# Mutations in an antibody Fv directed at ATP synthase subunit epsilon

The starting design was an antibody Fv that sat across strands and loops of ATP synthase F1 subunit epsilon from an unclassified Veillonella, making contact mainly through its heavy chain.

Target sequence: MSEGKTMHLDVITPDKKAFSGEVKFVVVRTELGELGILPRHADLVAALEIAPLRIDLPDGTRQFMANFGGFMEIKNNVITIVTPNCELPDESTKTVPNALKHVRKNV

Starting design: VH: QVQLVQSGGGLVQPGGSLRVSCAASGFTFNYVGMDWVRQAPGKGFEWVGRSRNKAKDYTTEYAASVRGRFTISRHTSEDLLYLELNTVKTEDTAVYFCARDDYIISPDNKVVTFLDIWGQGTMVTVSS VL: DIQMTQSPSSVSASVGDRVIITCRASQGISKFLAWYQQKPGRAPRLLIYDASSLHSGVPSRFSGRGSGTEFTLTINSLQPEDFATYYCQQDLSLPWTFGGGTKVEIK

Here is the predicted structure of the unmutated complex.
Amino acid sequence: MSEGKTMHLDVITPDKKAFSGEVKFVVVRTELGELGILPRHADLVAALEIAPLRIDLPDGTRQFMANFGGFMEIKNNVITIVTPNCELPDESTKTVPNALKHVRKNV
Amino acid sequence: QVQLVQSGGGLVQPGGSLRVSCAASGFTFNYVGMDWVRQAPGKGFEWVGRSRNKAKDYTTEYAASVRGRFTISRHTSEDLLYLELNTVKTEDTAVYFCARDDYIISPDNKVVTFLDIWGQGTMVTVSS
Amino acid sequence: DIQMTQSPSSVSASVGDRVIITCRASQGISKFLAWYQQKPGRAPRLLIYDASSLHSGVPSRFSGRGSGTEFTLTINSLQPEDFATYYCQQDLSLPWTFGGGTKVEIK
């Protein structure tokens, strides 16, 4: 699925952009439930829960972050997540954030 | 179609410098770790160092035997990984491999890493 | 640094034989162990990760077992293409370290 539409995702923490780039699919947990976002999704604003953030890249590669709340805005095919914290699996310490336990990378 | 193609290498005198290159294709280069691993003639493997992925700001880590002398870097828009060997010693003579450092999350909720795609290797010979 | 010791250093075997290669770690490494195959003049090929998980495209005659400090790679019914040198590698902590190799030779 290297063709087709993409959208832009920014994940912003107080000290940096944890992610910025073109993506083809995002799954996020809102206060109202899990939401899958495809390109050209309708505009919305949602509060986010502590949960996995799934990011599918244009080449089909799937990535996960532990998102620690915050807010999401979808506007004009741009997803902006502003969150107090975002954590990734750490290959150096071999640790997985609690919110990402049992998530299968590349499934 | 996923591959790593190496270039550079050759003969260098002790104290000299050399650069080895590794070109990636068929995957999202910036979202994986990249490692250098060397094999002296007739010997096993020694990890040299790595460049972490974009989420870790491509930070680098080195084996003690090369720290301060070797530099790993990426050209992120060209999907290139570099190893710069400086102040080389005869014991640096080896075939140098680049490798993709990818991971999964195990059923036990641990990060498991592995070197799943390797370049073809580049010979570096240090002699006077 | 975690030392990885392989035995035997070499094995003479015939096509069809069952070959067992042992890898020992100097400290507990849970299941953080991979196995690689290398033919002369070639790059290594990943066979097994997480001690027992078969990498994509690897024949089912290869299997891995172990946890802690003791690990085995088994080749059931050795094939002509399996004559190679096999290396274990721990991925618990940097530096990644490799066993000294086990050369499997035709009898």

All structures and binding outcomes were predicted in silico, not measured. Numbering is sequential along each chain.

Heavy-chain CDR-H1 lay against target F19, L57 and D59, while basic residues in CDR-H2 paired with target D90 and E91. CDR-H3 ran along the target between P89 and K105, and the light chain met target K94.

## Trial 1: heavy-chain Y103W + N109L

Heavy-chain Y103W + N109L was predicted to impair binding severely. In the parent sequence, Y103 lay against target P89 and K105, and N109 hydrogen-bonded to target H102. Leucine cannot form side-chain hydrogen bonds and tryptophan needs more room, but the variant could not be placed reliably, so neither mutation could be singled out.

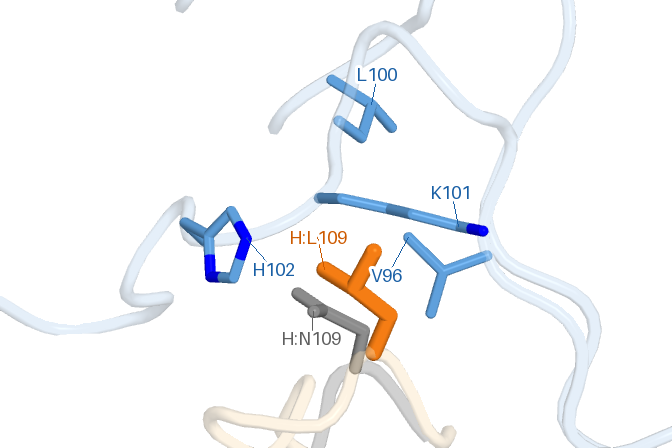
Heavy-chain N109L overlaid on the parent pose near target V96, L100, K101 and H102, with the old side chain gray, the new one orange and target residues blue. Only one of the repeated predictions is pictured each time, with dashes for its possible hydrogen bonds; the text follows the consensus of the predictions, so the two can differ.

## Trial 2: heavy-chain K110W

Predicted affinity fell sharply with heavy-chain K110W. This CDR-H3 lysine had only grazed target K94 and V96, and the variant had no dependable pose, leaving the loss unexplained by contacts.

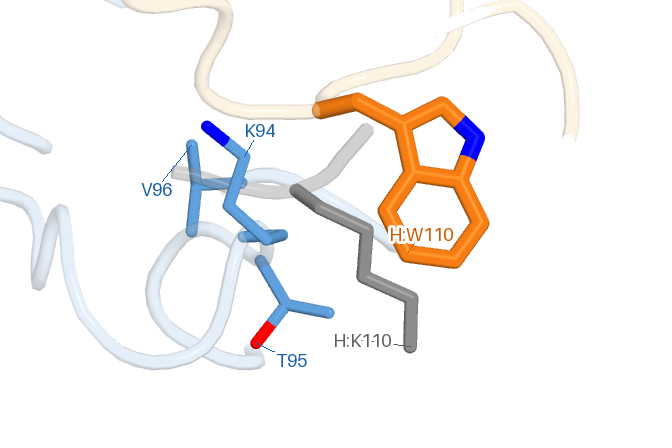
Heavy-chain K110W with target K94, T95 and V96.

## Trial 3: heavy-chain R50K + A55N and light-chain D91N + L92K

Heavy-chain R50K + A55N with light-chain D91N + L92K gave a poorer predicted binder. Heavy-chain R50 had formed a salt bridge with target E91, and A55 had rested on target L88. The light-chain mutations removed an acidic partner of target K94 and added a positive charge nearby. That may have been unfavorable, although the variant's placement was uncertain.

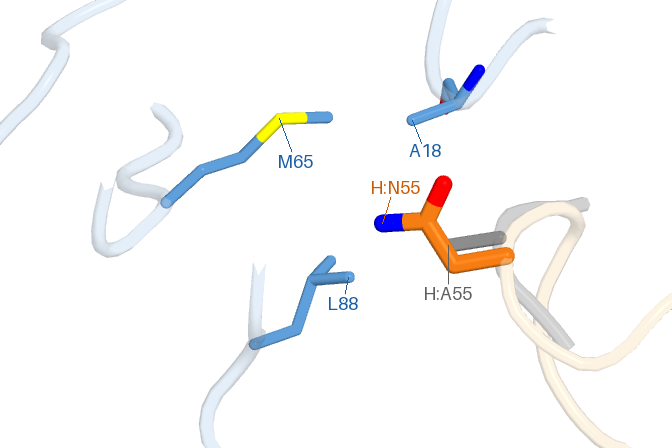
Heavy-chain A55N overlaid on the parent pose, with target A18, M65 and L88.

## Trial 4: heavy-chain V32F + D57N + D102N + N109D

Heavy-chain V32F + D57N + D102N + N109D was predicted to improve binding and became the parent sequence. In CDR-H1, the larger F32 reached target L57 and T61, where valine had made no lasting contact. The salt bridge to target K105 passed from heavy-chain position 102 to D109, which also kept hydrogen bonds to target H102. Heavy-chain position 57 stayed peripheral.

Elsewhere, heavy-chain I105 gained packing against target F64, P89 and K105, while heavy-chain R50 lost its salt bridge and Y103 its contact with target K105. The added nonpolar packing and relocated charge may both have helped, but their effects were not separated here.

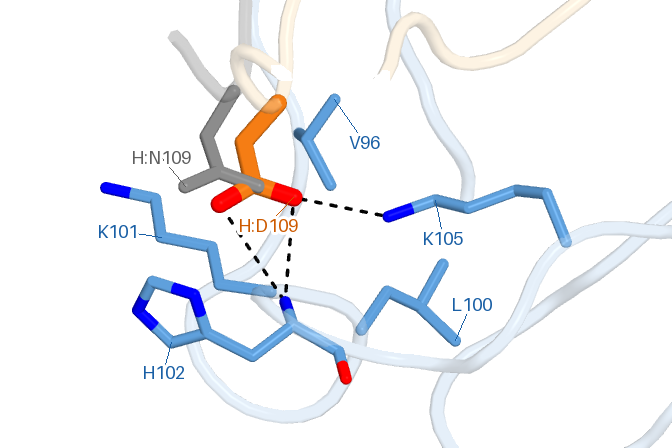
Heavy-chain N109D with target K101, H102 and K105.

## Trial 5: heavy-chain R100K + light-chain F32W

Heavy-chain R100K + light-chain F32W produced a large predicted loss. The arginine had paired with target D59, and the phenylalanine had lain against target K94. Both mutations kept the chemical class, suggesting that shape mattered at one or both sites, though no reliable complex emerged to show how.

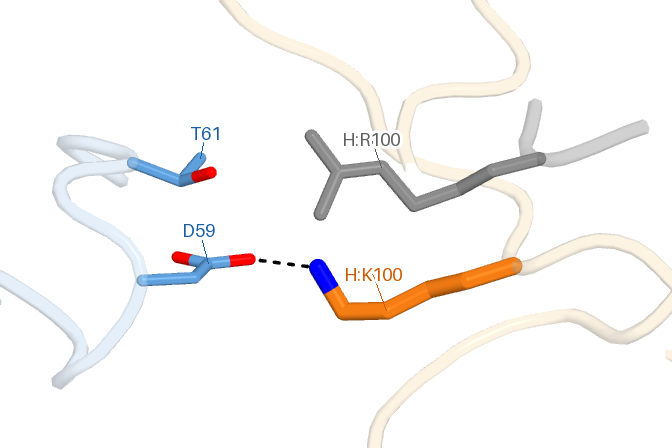
Heavy-chain R100K with target D59 and T61.

## Trial 6: light-chain F32E

Light-chain F32E was expected to hurt binding greatly. Glutamate might in principle pair with target K94, but the variant found no convincing pose. The CDR-L1 ring probably offered that lysine a flat packing surface that a flexible acid could not replace.

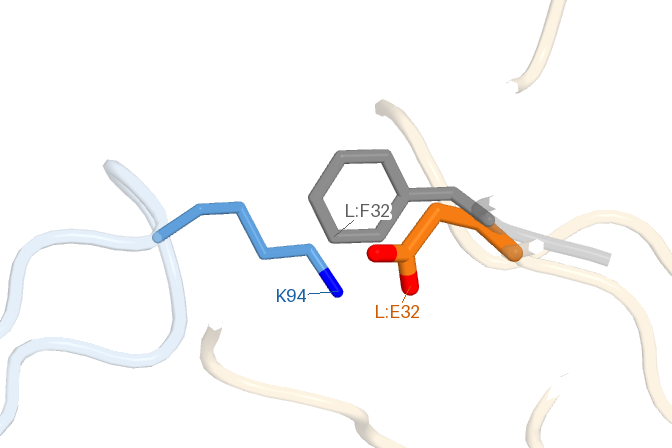
Light-chain F32E with target K94.

## Trial 7: heavy-chain Y103R

Heavy-chain Y103R was a far poorer predicted binder. The tyrosine had rested against target P89, whereas the arginine's position could not be established. Aromatic rings pack well against proline, so losing the ring was a plausible cause.

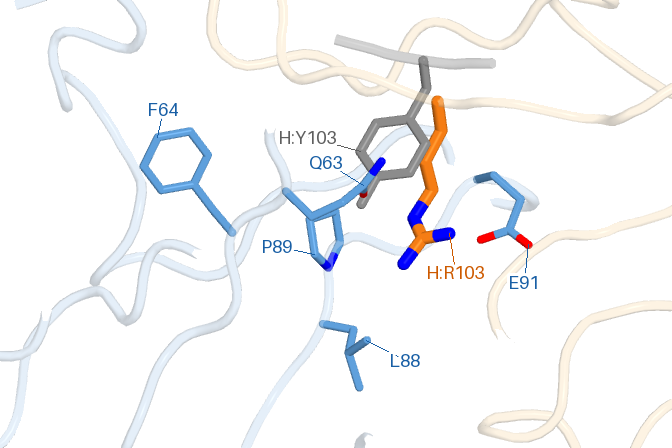
Heavy-chain Y103R with target Q63, F64 and P89.

## Trial 8: light-chain D91T

With light-chain D91T, predicted affinity fell. This CDR-L3 position kept its backbone hydrogen bond to target K94 but lost the salt bridge, and hydrogen bonding from heavy-chain V111 and T113 to that lysine also diminished. New heavy-chain packing against target D59 and L100 apparently did not compensate. The aspartate probably helped hold K94 between the chains.

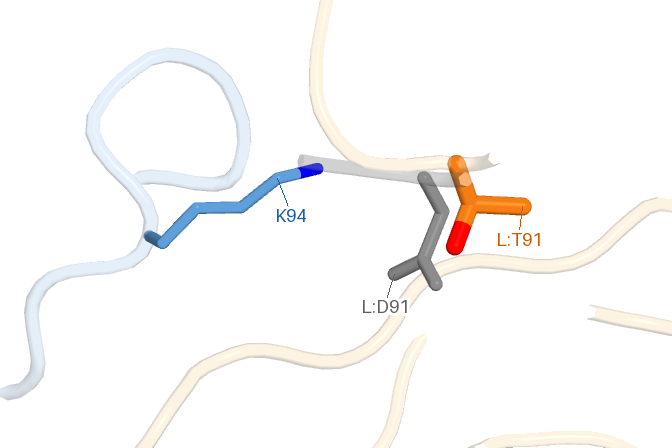
Light-chain D91T with target K94.

## Trial 9: heavy-chain R50K + Y103H

Heavy-chain R50K + Y103H was predicted to impair binding. Position 50 exchanged a hydrogen bond to target S92 for a salt bridge to E91, but heavy-chain R52 lost its bridges to target D90 and E91, and heavy-chain D101 came close to the like-charged E91. The smaller H103 only brushed target P89. Either disturbed charge pairing or reduced packing could have been responsible.

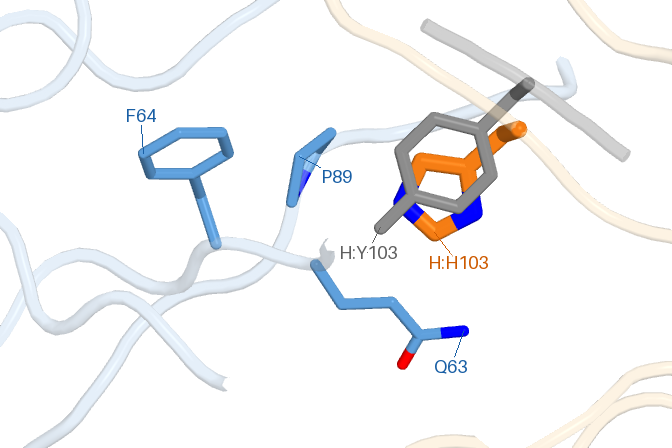
Heavy-chain Y103H with target Q63, F64 and P89.

## Trial 10: heavy-chain I105D + V111Q

A large predicted loss followed heavy-chain I105D + V111Q. I105 had contacted target F64, P89, V96 and K105, while V111 had fitted against the target loop from P89 to K94. Polar replacements probably suited these packed sites poorly, although the new arrangement remained unresolved.

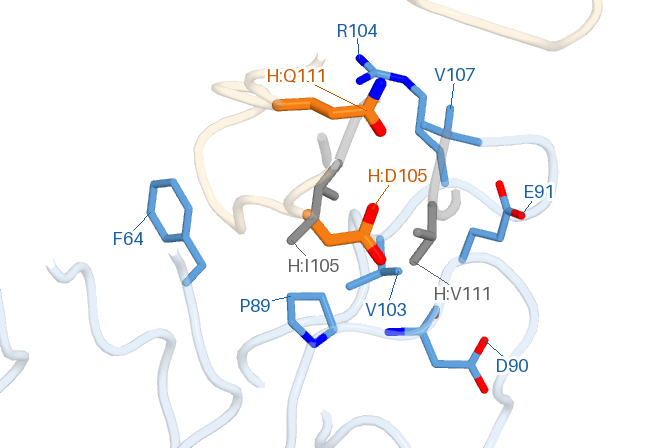
Heavy-chain I105D + V111Q with target F64, P89, D90 and E91.

## Trial 11: heavy-chain D109Q

Heavy-chain D109Q was expected to hurt binding. Glutamine still touched target K101 and bonded to the backbone of H102, but lost the hydrogen bond to the H102 side chain and the salt bridge to K105. This basic patch appeared to prefer a short, acidic partner.

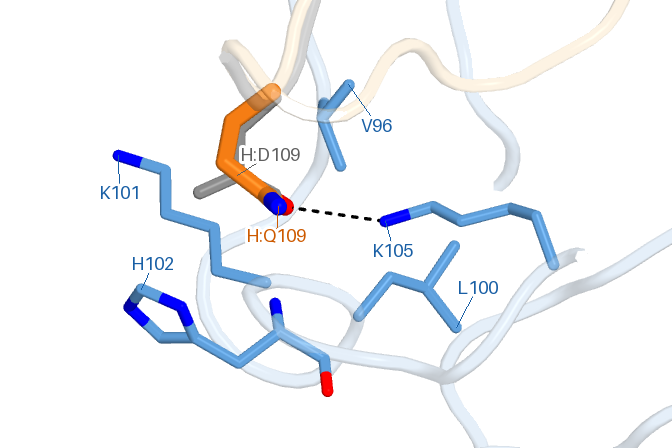
Heavy-chain D109Q with target K101, H102 and K105.

## Trial 12: heavy-chain Y31L

Heavy-chain Y31L was a better predicted binder and was carried forward. Leucine retained packing against target F19 and L57, while giving up contact with G21 and hydrogen bonds to S20 and Q63. It may have fitted this nonpolar strand surface more comfortably, but the contacts alone did not explain the gain.

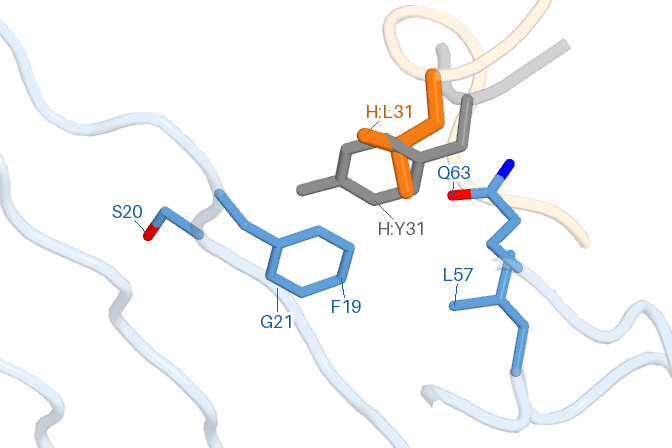
Heavy-chain Y31L with target F19, S20, G21, L57 and Q63.

## Trial 13: heavy-chain T28E + D101N

Predicted affinity rose with heavy-chain T28E + D101N, which became the parent sequence. Neither position had maintained a target contact in the preceding parent. E28 now lay against target E22 despite their like charges, N101 stayed out of steady contact, and heavy-chain R50 regained its salt bridge to target E91. Removing a negative charge near that acidic loop may have helped, though neither mutation was tested alone.

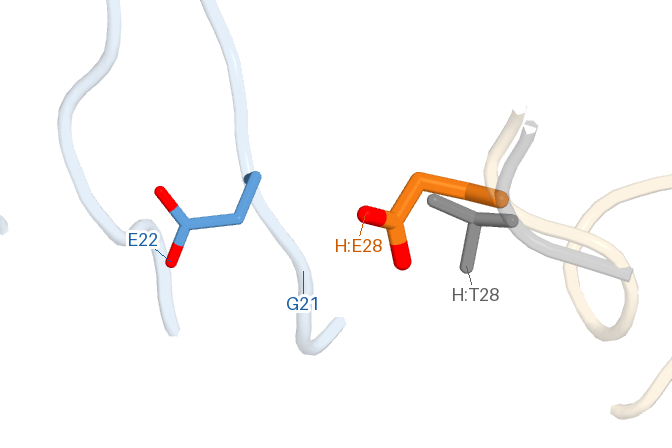
Heavy-chain T28E with target G21 and E22.

## Trial 14: heavy-chain F32L + R100H + I105L + K110L

Heavy-chain F32L + R100H + I105L + K110L was predicted to impair binding greatly. The mutations reshaped side chains that had packed against target L57 and F64, removed the arginine paired with target D59, and replaced a peripheral lysine. Without a trustworthy pose, the loss could not be apportioned.

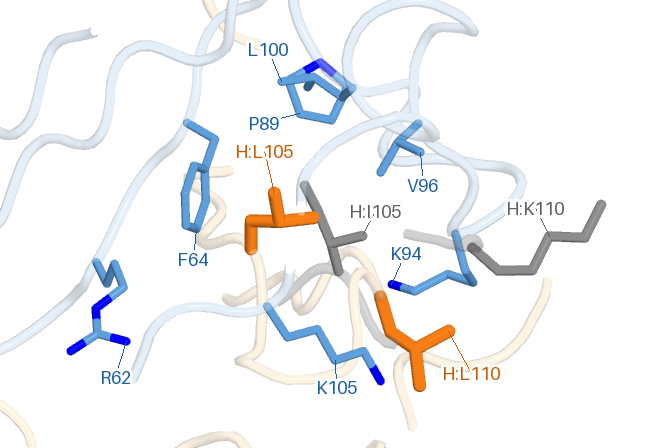
Heavy-chain I105L + K110L with target F64, P89, K94, V96 and K105.

## Trial 15: heavy-chain R50G + D109Y

Predicted affinity fell steeply with heavy-chain R50G + D109Y. Glycine removed the side chain that had engaged target E91 and S92, and tyrosine removed the charge paired with target K105. Either could have mattered; the variant's binding mode was unclear.

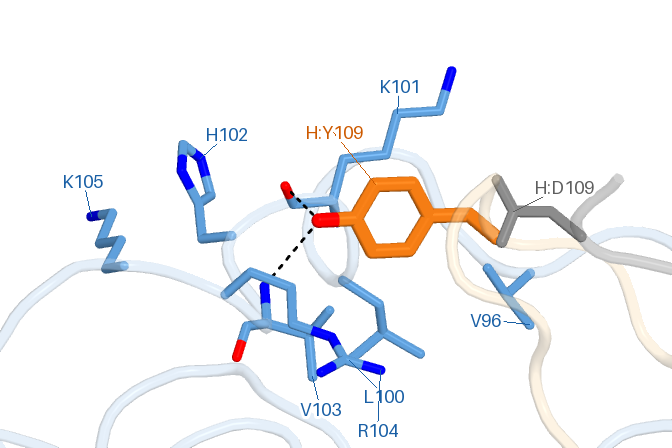
Heavy-chain D109Y with target K101, H102 and K105.

## Trial 16: heavy-chain K54Q

Heavy-chain K54Q gave a predicted gain and was kept. The CDR-H2 lysine had lacked a stable target contact, whereas glutamine hydrogen-bonded to the backbone of target S20. Heavy-chain E28 also gained a hydrogen bond to the backbone of target E22, suggesting a better fit along this strand.

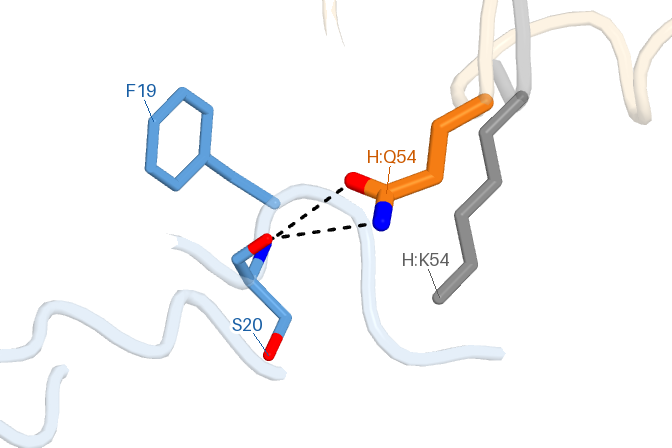
Heavy-chain K54Q with target F19 and S20.

## The final design and the target's preferences

The best design came from trial 16 and was a far better predicted binder than the start, with a confidently modelled interface. It carried heavy-chain T28E + Y31L + V32F + K54Q + D57N + D101N + D102N + N109D and an unchanged light chain.

Final design: VH: QVQLVQSGGGLVQPGGSLRVSCAASGFEFNLFGMDWVRQAPGKGFEWVGRSRNQAKNYTTEYAASVRGRFTISRHTSEDLLYLELNTVKTEDTAVYFCARNNYIISPDDKVVTFLDIWGQGTMVTVSS VL: DIQMTQSPSSVSASVGDRVIITCRASQGISKFLAWYQQKPGRAPRLLIYDASSLHSGVPSRFSGRGSGTEFTLTINSLQPEDFATYYCQQDLSLPWTFGGGTKVEIK

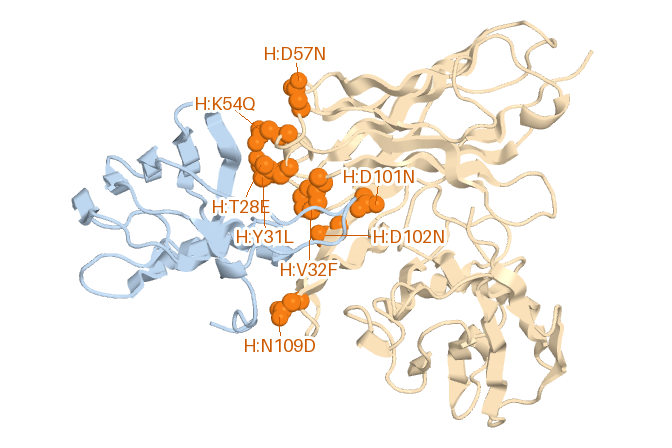
The final complex, with the target pale blue, the binder pale orange and side chains that differ from the start as orange spheres.

The predictions favored designs with nonpolar heavy-chain L31 and F32 over the target surface around F19 and L57, and a hydrogen-bonding heavy-chain Q54 beside target S20. Around target P89, they favored keeping aromatic Y103 and branched, nonpolar I105 and V111 in the heavy chain.

Charged patches were best served by opposite charges: heavy-chain R50, R52 and K56 at target D90 and E91, heavy-chain R100 at target D59, and heavy-chain D109 near target K101 and K105, although its salt bridge was absent from the final model. Target K94 was best matched by aromatic F32 and acidic D91 from the light chain.

The predictions disfavored charged replacements for the rings at heavy-chain 103 and light-chain 32, neutral replacements for the acids at heavy-chain 109 and light-chain 91, and tryptophan at heavy-chain 110. Replacing heavy-chain R50, R100, I105 or V111 also fared poorly, but that evidence came only from combined mutations.